Antibody Fv variants against the BRD9 bromodomain

The target was the bromodomain of human bromodomain-containing protein 9 (BRD9): NESTPIQQLLEHFLRQLQRKDPHGFFAFPVTDAIAPGYSMIIKHPMDFGTMKDKIVANEYKSVTEFKADFKLMCDNAMTYNRPDTVYYKLAKKILHAGFKMMSKQ

The starting Fv, with its heavy (HC) and light (LC) chains each numbered sequentially, was: VH: QVQLVQSGAEVKKPGASVKVSCKASGYTDTGFNINWMRQAPGQGLEWMGWIRMNNGQTTYADKFQGRVTFTLDTSISTAYMELSRLRSDDTAVYYCARLPVLKEDPEDYWGQGTLVTVSS VL: DVVMTQSPLSLPVTLGQPASISCRSSQSLVEDDDDNYLHWYLQKPGQSPQLLIYLGSNRASGVPDRFSGSGSGTDFTLKISRVEAEDVGVYYCMQLFQLPFTFGQGTKLEIK

Co-folded model of the target and the binder:
């Protein structure tokens, strides 16, 4: 019934990362219905909701694996979206800020 | 230039529902939220939630969860806010707005407001 | 919820004089050397709110340089260096740090 120490740490990190996206741009999976051709361009989708589910399921063996998923999410947005879009610009900002935040603890 | 144009004033009885429209025009990218706020007479502003224009995903403030529904008609670039089981204290001007997200993208646009009056 | 507390709530000002409005949040609106997630709005009589200052201190396009925002964390200030007749209305601070987004109670600025 109790979450493990790594789950608690990662939930703390996720909460902090999601605060950088208060408008929810990365809250849920991207589908081909909302982004035509997405699955043809992005082979490994990721989002904050999926990261939360993986924490709850105890799928992360390390903080490094969690950080890799966060980077993947941001990299996907910068690959699929044009540089002048909010999605691209926000992904770039939170990637840098998020890694900086996680490195301080 | 971006414009948000809302539907006209409504008078409703307690227990009814109201649906306010917000038509967006003049934008080149649909990757933004339409936020809904309200302002009761003589009172401040209250955030109700948002809907994402490119996919219809929604977030609701807890206070309105279960009574408010946001929907989207992409064919006419129009967002809707429906508030059900109206009470007299739902009397307010309802606004739709695009709010700033990034420092370099400070887009802020508000609809003209829609007065909803709930009286018996 | 993050509570935003403005002071004063009523601000009568002599034309041409400075004005200052305070906004305090119940928790920090900044993290990790990021921007302060706070905006200032003016609602002129009969109009929709209009953005003055975004992300703590950035002046919105078309806003005169007599308006400035300062502060960080929990304490924020909007200053008007010389109040003009067109500045009459209700000023709101708004936090966008976490959901639900919340506004201060408003400060009604009037010319004496």

All structures and outcomes here were computed, and no affinity was measured.

The first mutant carried LC Glu31→Asp in CDR-L1, where the glutamate formed a hydrogen bond to target Gln16 and a salt bridge with target Arg19. The modelled interface deteriorated, and the starting design remained the parent. The aspartate paired with target Lys93, as did LC Asp33, which left target Lys100, while LC Asp34 lost its bridge to Lys93. In this parent, the new pairings apparently did not repay those lost.

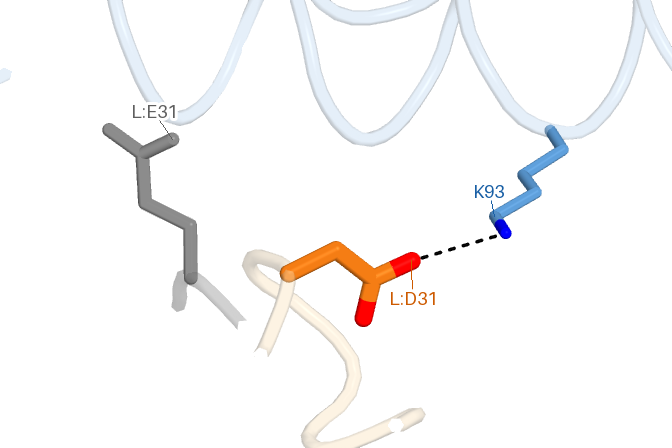
LC Glu31→Asp near target Lys93, with the old binder overlaid on the new pose, the old side chain gray, the new one orange and the target blue. Throughout, dashed lines are the polar contacts of just the one model drawn; some don't hold up in repeat predictions, and the text doesn't count them.

HC Gln57→Ile changed a CDR-H2 residue that rested against target Phe28. Predicted binding was essentially unchanged, and the parent was kept. Isoleucine lay against the same ring, suggesting that this contact did not need the amide.

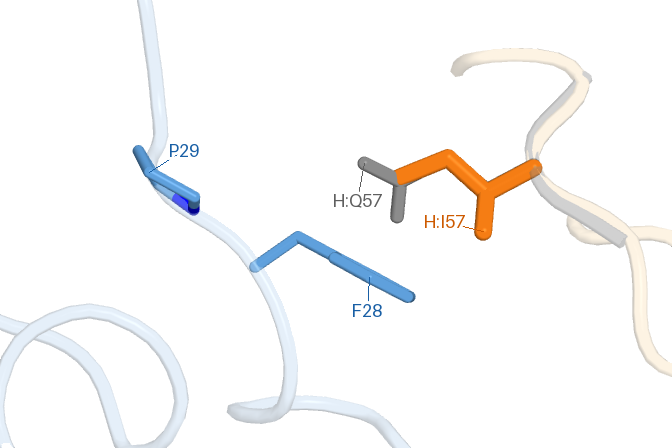
HC Gln57→Ile beside target Phe28 and Pro29.

In CDR-H1, HC Gly31→Ser added a side chain where glycine only grazed target Phe25, Val86 and Tyr87. The modelled interface was about as good as before, so glycine stayed. Serine packed against target Tyr87, but perhaps buried too little surface to matter.

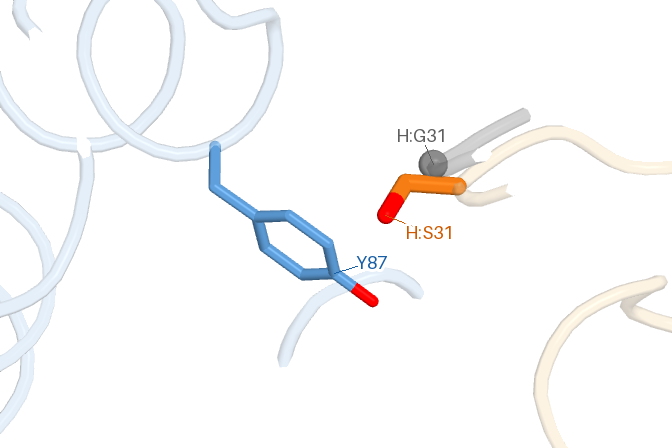
HC Gly31→Ser beside target Tyr87.

HC Gly31→Asn replaced the same glycine, with its faint contacts to target Phe25, Val86 and Tyr87. This mutant was predicted to bind more tightly and became the parent. Asparagine packed against target Tyr87, while HC Val101 lost contact with target Val86. The larger side chain may have fitted the ring better than serine, although both touched it.

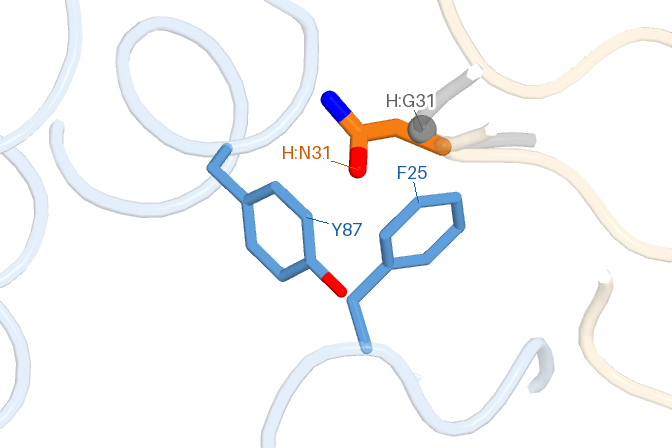
HC Gly31→Asn with target Phe25 and Tyr87.

HC Asp105→Phe altered a CDR-H3 residue that had no consistent contact with the target. The modelled interface improved greatly, and the substitution was carried forward. The ring settled against target Thr85, Val86 and Lys89, where a loop meets a helix, and LC Phe97 and LC Gln98 gained contacts with target Arg19. The likely benefit was burial of nonpolar surface, since threonine, valine and the stem of lysine all offer carbon atoms that suit a phenyl ring better than a carboxylate.

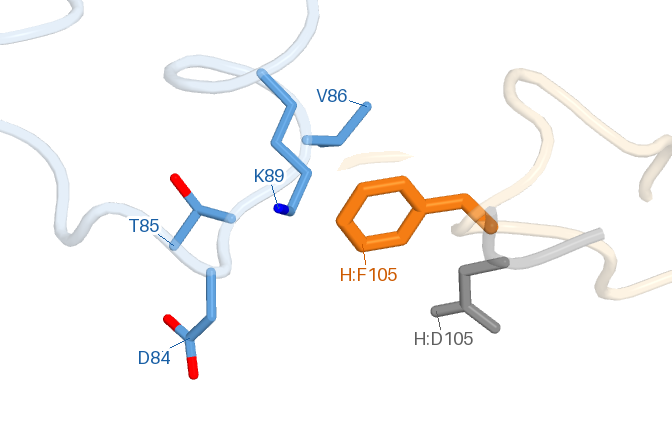
HC Asp105→Phe with target Asp84, Thr85, Val86 and Lys89.

In CDR-L3, LC Gln98→Leu replaced a glutamine lying against target Arg19. Predicted binding held level, and the parent was retained. Leucine kept that contact, so either side chain seemed able to supply it, although some CDR-L1 salt bridges disappeared.

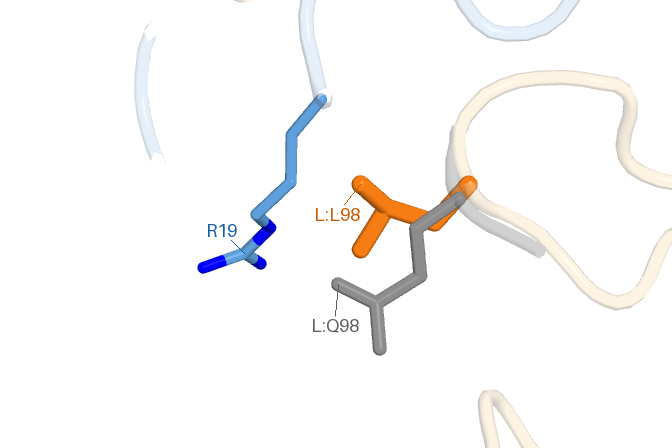
LC Gln98→Leu beside target Arg19.

HC Glu104→Asp shortened a CDR-H3 side chain that leaned on target Lys89. The modelled interface neither improved nor deteriorated, and glutamate stayed. Aspartate formed a salt bridge with the lysine, but HC Phe105 stopped touching that residue, which may have offset the gain.

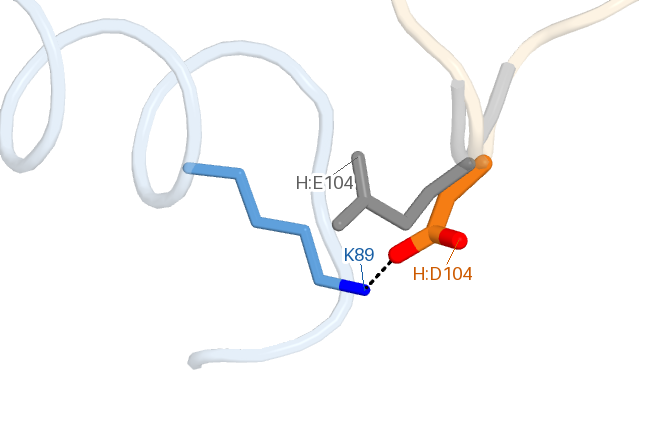
HC Glu104→Asp beside target Lys89.

HC Phe105→Trp enlarged the ring that covered target Thr85, Val86 and Lys89. The substitution was predicted to impair binding and was dropped. Tryptophan kept those contacts and also reached target Asp84, but HC Leu102 lost its packing against target Lys89. The bulkier indole may have fitted less comfortably despite touching more of the target.

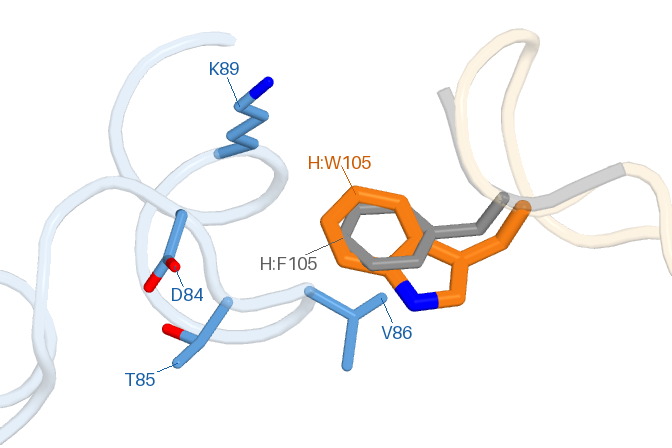
HC Phe105→Trp with target Asp84, Thr85, Val86 and Lys89.

HC Asn31→Ile exchanged the amide resting on target Tyr87 for a hydrocarbon. The mutant was predicted to bind about as tightly as the parent, which was kept. Isoleucine also met the tyrosine, while HC Asn54 lost its hydrogen bond to it and its contact with target Ile34. An amide therefore seemed dispensable at HC position 31.

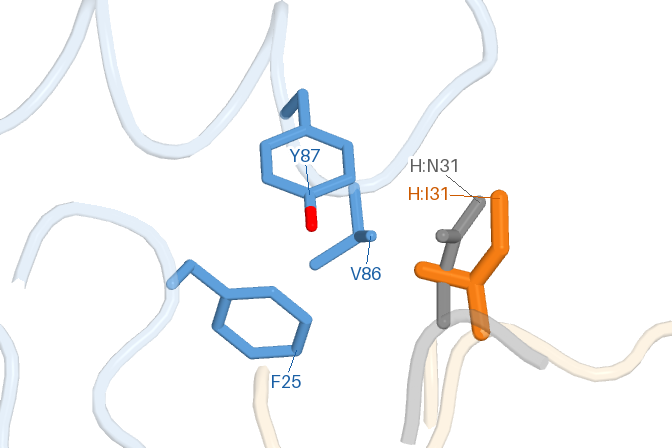
HC Asn31→Ile with target Phe25, Val86 and Tyr87.

LC Phe97→Asp changed a CDR-L3 residue that packed against target Arg19 and hydrogen-bonded to it through the backbone. Little changed in predicted binding, and phenylalanine stayed. Aspartate made a salt bridge with the arginine instead, apparently an even trade.

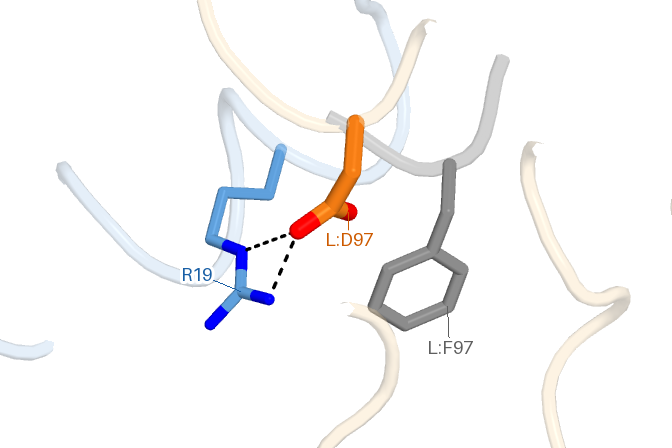
LC Phe97→Asp beside target Arg19.

LC Glu31→Asn removed a charge that, in the current parent, paired with target Arg19 and Lys20. The mutant was predicted to bind more weakly and was set aside. Asparagine merely touched target Lys20, and LC Asp34 lost its bridge to target Lys93. A neutral amide was probably a poorer match for this basic surface.

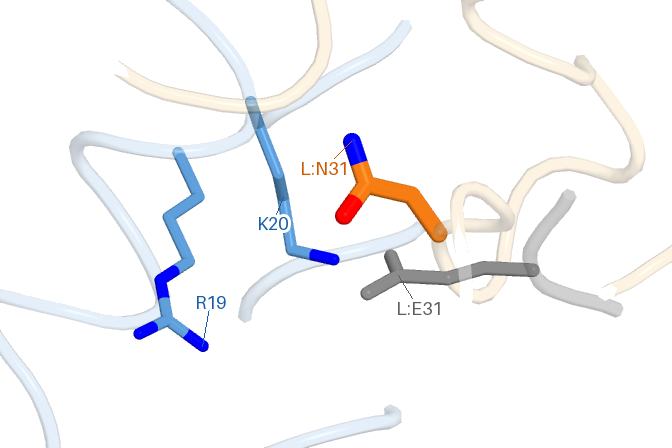
LC Glu31→Asn with target Arg19 and Lys20.

In CDR-H3, HC Val101→Asn replaced a valine nestled against target His23 and Phe25. The modelled interface deteriorated sharply, and valine was retained. Asparagine touched target Phe25 and Val86 but no longer packed against His23. The likely cost was placing an amide, which needs hydrogen-bond partners once stripped of water, among largely nonpolar neighbours.

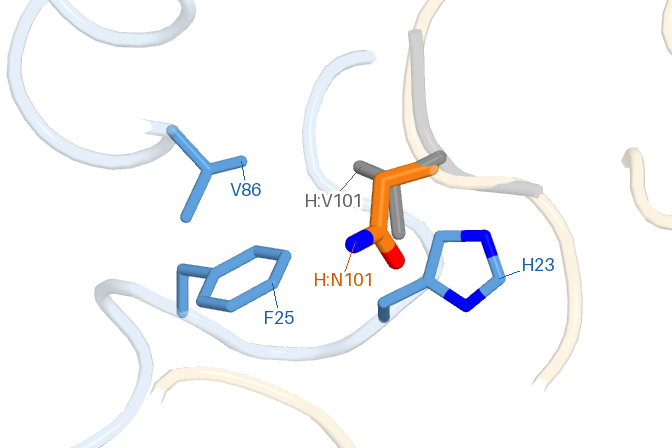
HC Val101→Asn with target His23, Phe25 and Val86.

LC Phe97→Tyr added a hydroxyl to the residue that held target Arg19 by packing and a backbone hydrogen bond. The substitution was predicted to be neutral and was not adopted. Tyrosine kept the packing without the hydrogen bond, consistent with a tolerant position.

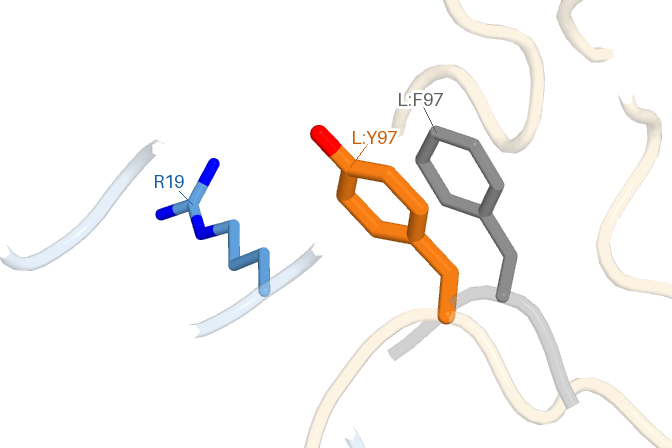
LC Phe97→Tyr beside target Arg19.

HC Asn31→Val put a short, branched side chain where asparagine met target Tyr87. Weaker binding was predicted, so asparagine stayed. Valine touched target Phe25 and Tyr87, and HC Asn54 lost its hydrogen bond to the tyrosine. The isoleucine mutant had lost that bond without penalty, so the contacts did not explain the difference.

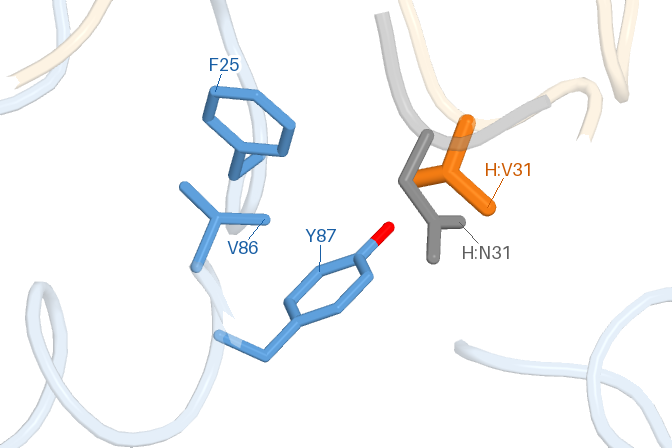
HC Asn31→Val with target Phe25, Val86 and Tyr87.

LC Glu31→Asp was tried again, now in the parent carrying HC Asn31 and HC Phe105, where the glutamate bridged to target Arg19 and Lys20. The modelled interface improved, and this mutant became the parent. LC Asp31 and LC Asp33 again paired with target Lys93 as LC Asp34 let go, and LC Asp32 came to rest on target Ala97. The contacts did not clearly explain the reversal, though this parent had no bridge from LC Asp33 to target Lys100 to lose, which may have made the rearrangement cheaper.

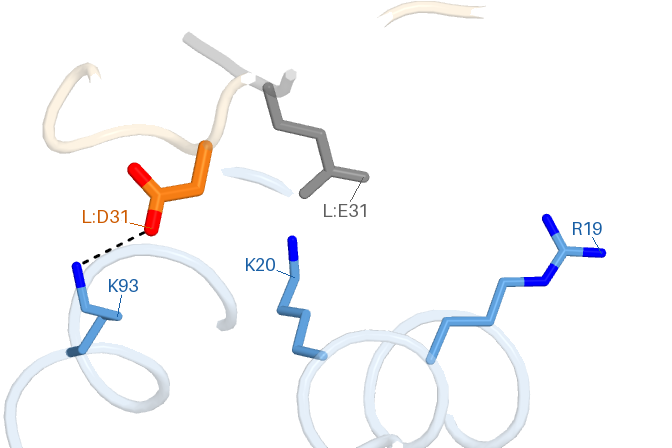
LC Glu31→Asp with target Arg19, Lys20 and Lys93.

HC Asn33→Gln lengthened a CDR-H1 side chain that hydrogen-bonded to the backbone of target His23. It was predicted to impair binding and was not kept. Glutamine packed against the histidine and bonded to its side chain instead. Nearby, HC Arg52 lost its hydrogen bond to target Tyr87 while HC Asn31 gained one. The shorter amide probably suited the geometry of this network better.

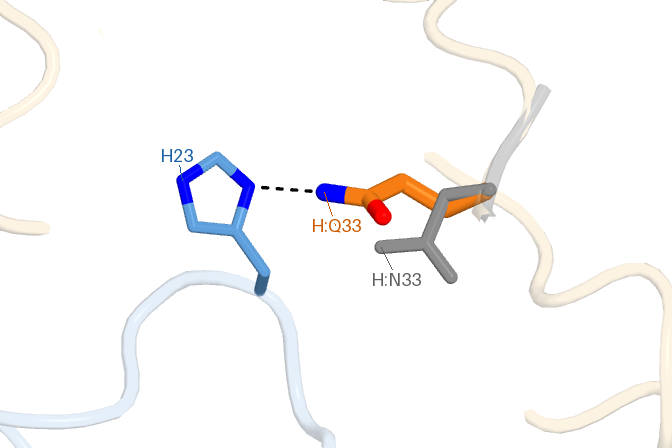
HC Asn33→Gln beside target His23.

HC Phe105→Tyr placed a hydroxyl on the ring lying over target Thr85, Val86 and Lys89. The modelled interface deteriorated, leaving the parent in place. Tyrosine hydrogen-bonded to the backbone of target Asp84, Thr85 and Val86 and still packed against Thr85 and Val86, but left Lys89. The new bonds may not have paid for desolvating and accommodating the hydroxyl.

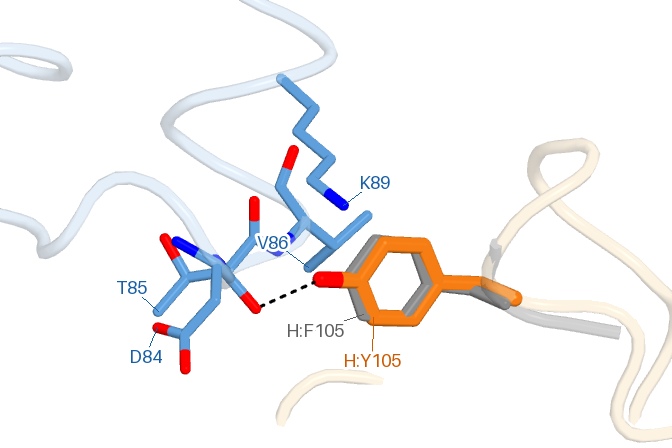
HC Phe105→Tyr with target Asp84, Thr85, Val86 and Lys89.

HC Gln57→Val shortened the side chain resting on target Phe28. There was no appreciable change in predicted binding, and glutamine stayed. Like isoleucine, valine preserved the contact, suggesting that the ring accepted varied partners.

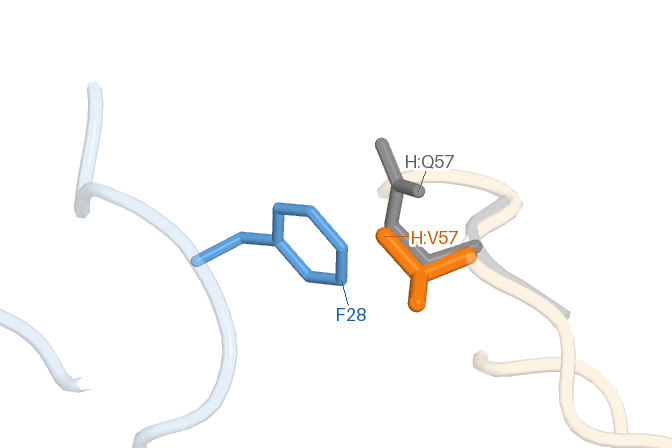
HC Gln57→Val beside target Phe28.

The best design of the series carried HC Gly31→Asn + HC Asp105→Phe + LC Glu31→Asp. Its interface was modelled with confidence, and it was predicted to bind much more tightly than the starting Fv. Its sequence was: VH: QVQLVQSGAEVKKPGASVKVSCKASGYTDTNFNINWMRQAPGQGLEWMGWIRMNNGQTTYADKFQGRVTFTLDTSISTAYMELSRLRSDDTAVYYCARLPVLKEFPEDYWGQGTLVTVSS VL: DVVMTQSPLSLPVTLGQPASISCRSSQSLVDDDDDNYLHWYLQKPGQSPQLLIYLGSNRASGVPDRFSGSGSGTDFTLKISRVEAEDVGVYYCMQLFQLPFTFGQGTKLEIK

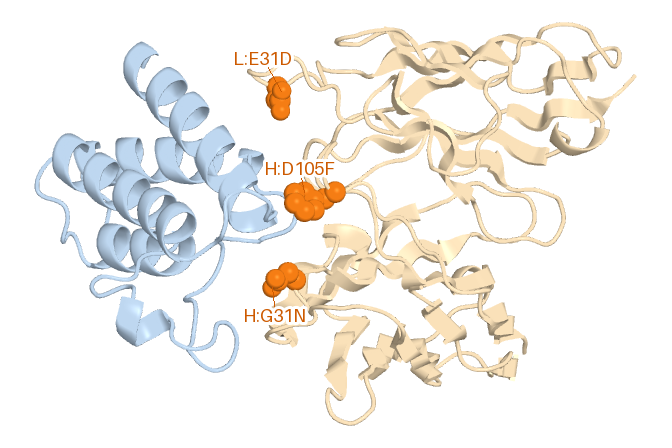
The whole final complex, with the target pale blue, the binder pale orange and the side chains that differ from the start as orange spheres.

Overall, the predictions favored well-fitted nonpolar side chains in CDR-H3, where the largest effects arose. These were HC Val101 against target His23 and Phe25, and HC Phe105 against target Thr85, Val86 and Lys89. They argued against asparagine at the former position and aspartate, tryptophan or tyrosine at the latter, even where contacts were added.

In CDR-H1, the models preferred asparagine to glutamine at HC position 33, facing the backbone of target His23. At HC position 31, beside target Tyr87, they favored asparagine or isoleucine over glycine, serine or valine. HC Trp50, Arg52, Asn54 and Leu102 and LC Leu99 and Phe101 also contacted the target, but were never varied.

In CDR-L1, the predictions favored keeping an acid at LC position 31, facing the target's basic residues. Aspartate, paired with target Lys93, outranked glutamate only once the HC substitutions were present, so that choice depended on the parent. HC positions 57 and 104 and LC positions 97 and 98 tolerated the substitutions tried, and neither extra hydrophobicity nor a new salt bridge there was enough to improve predicted binding.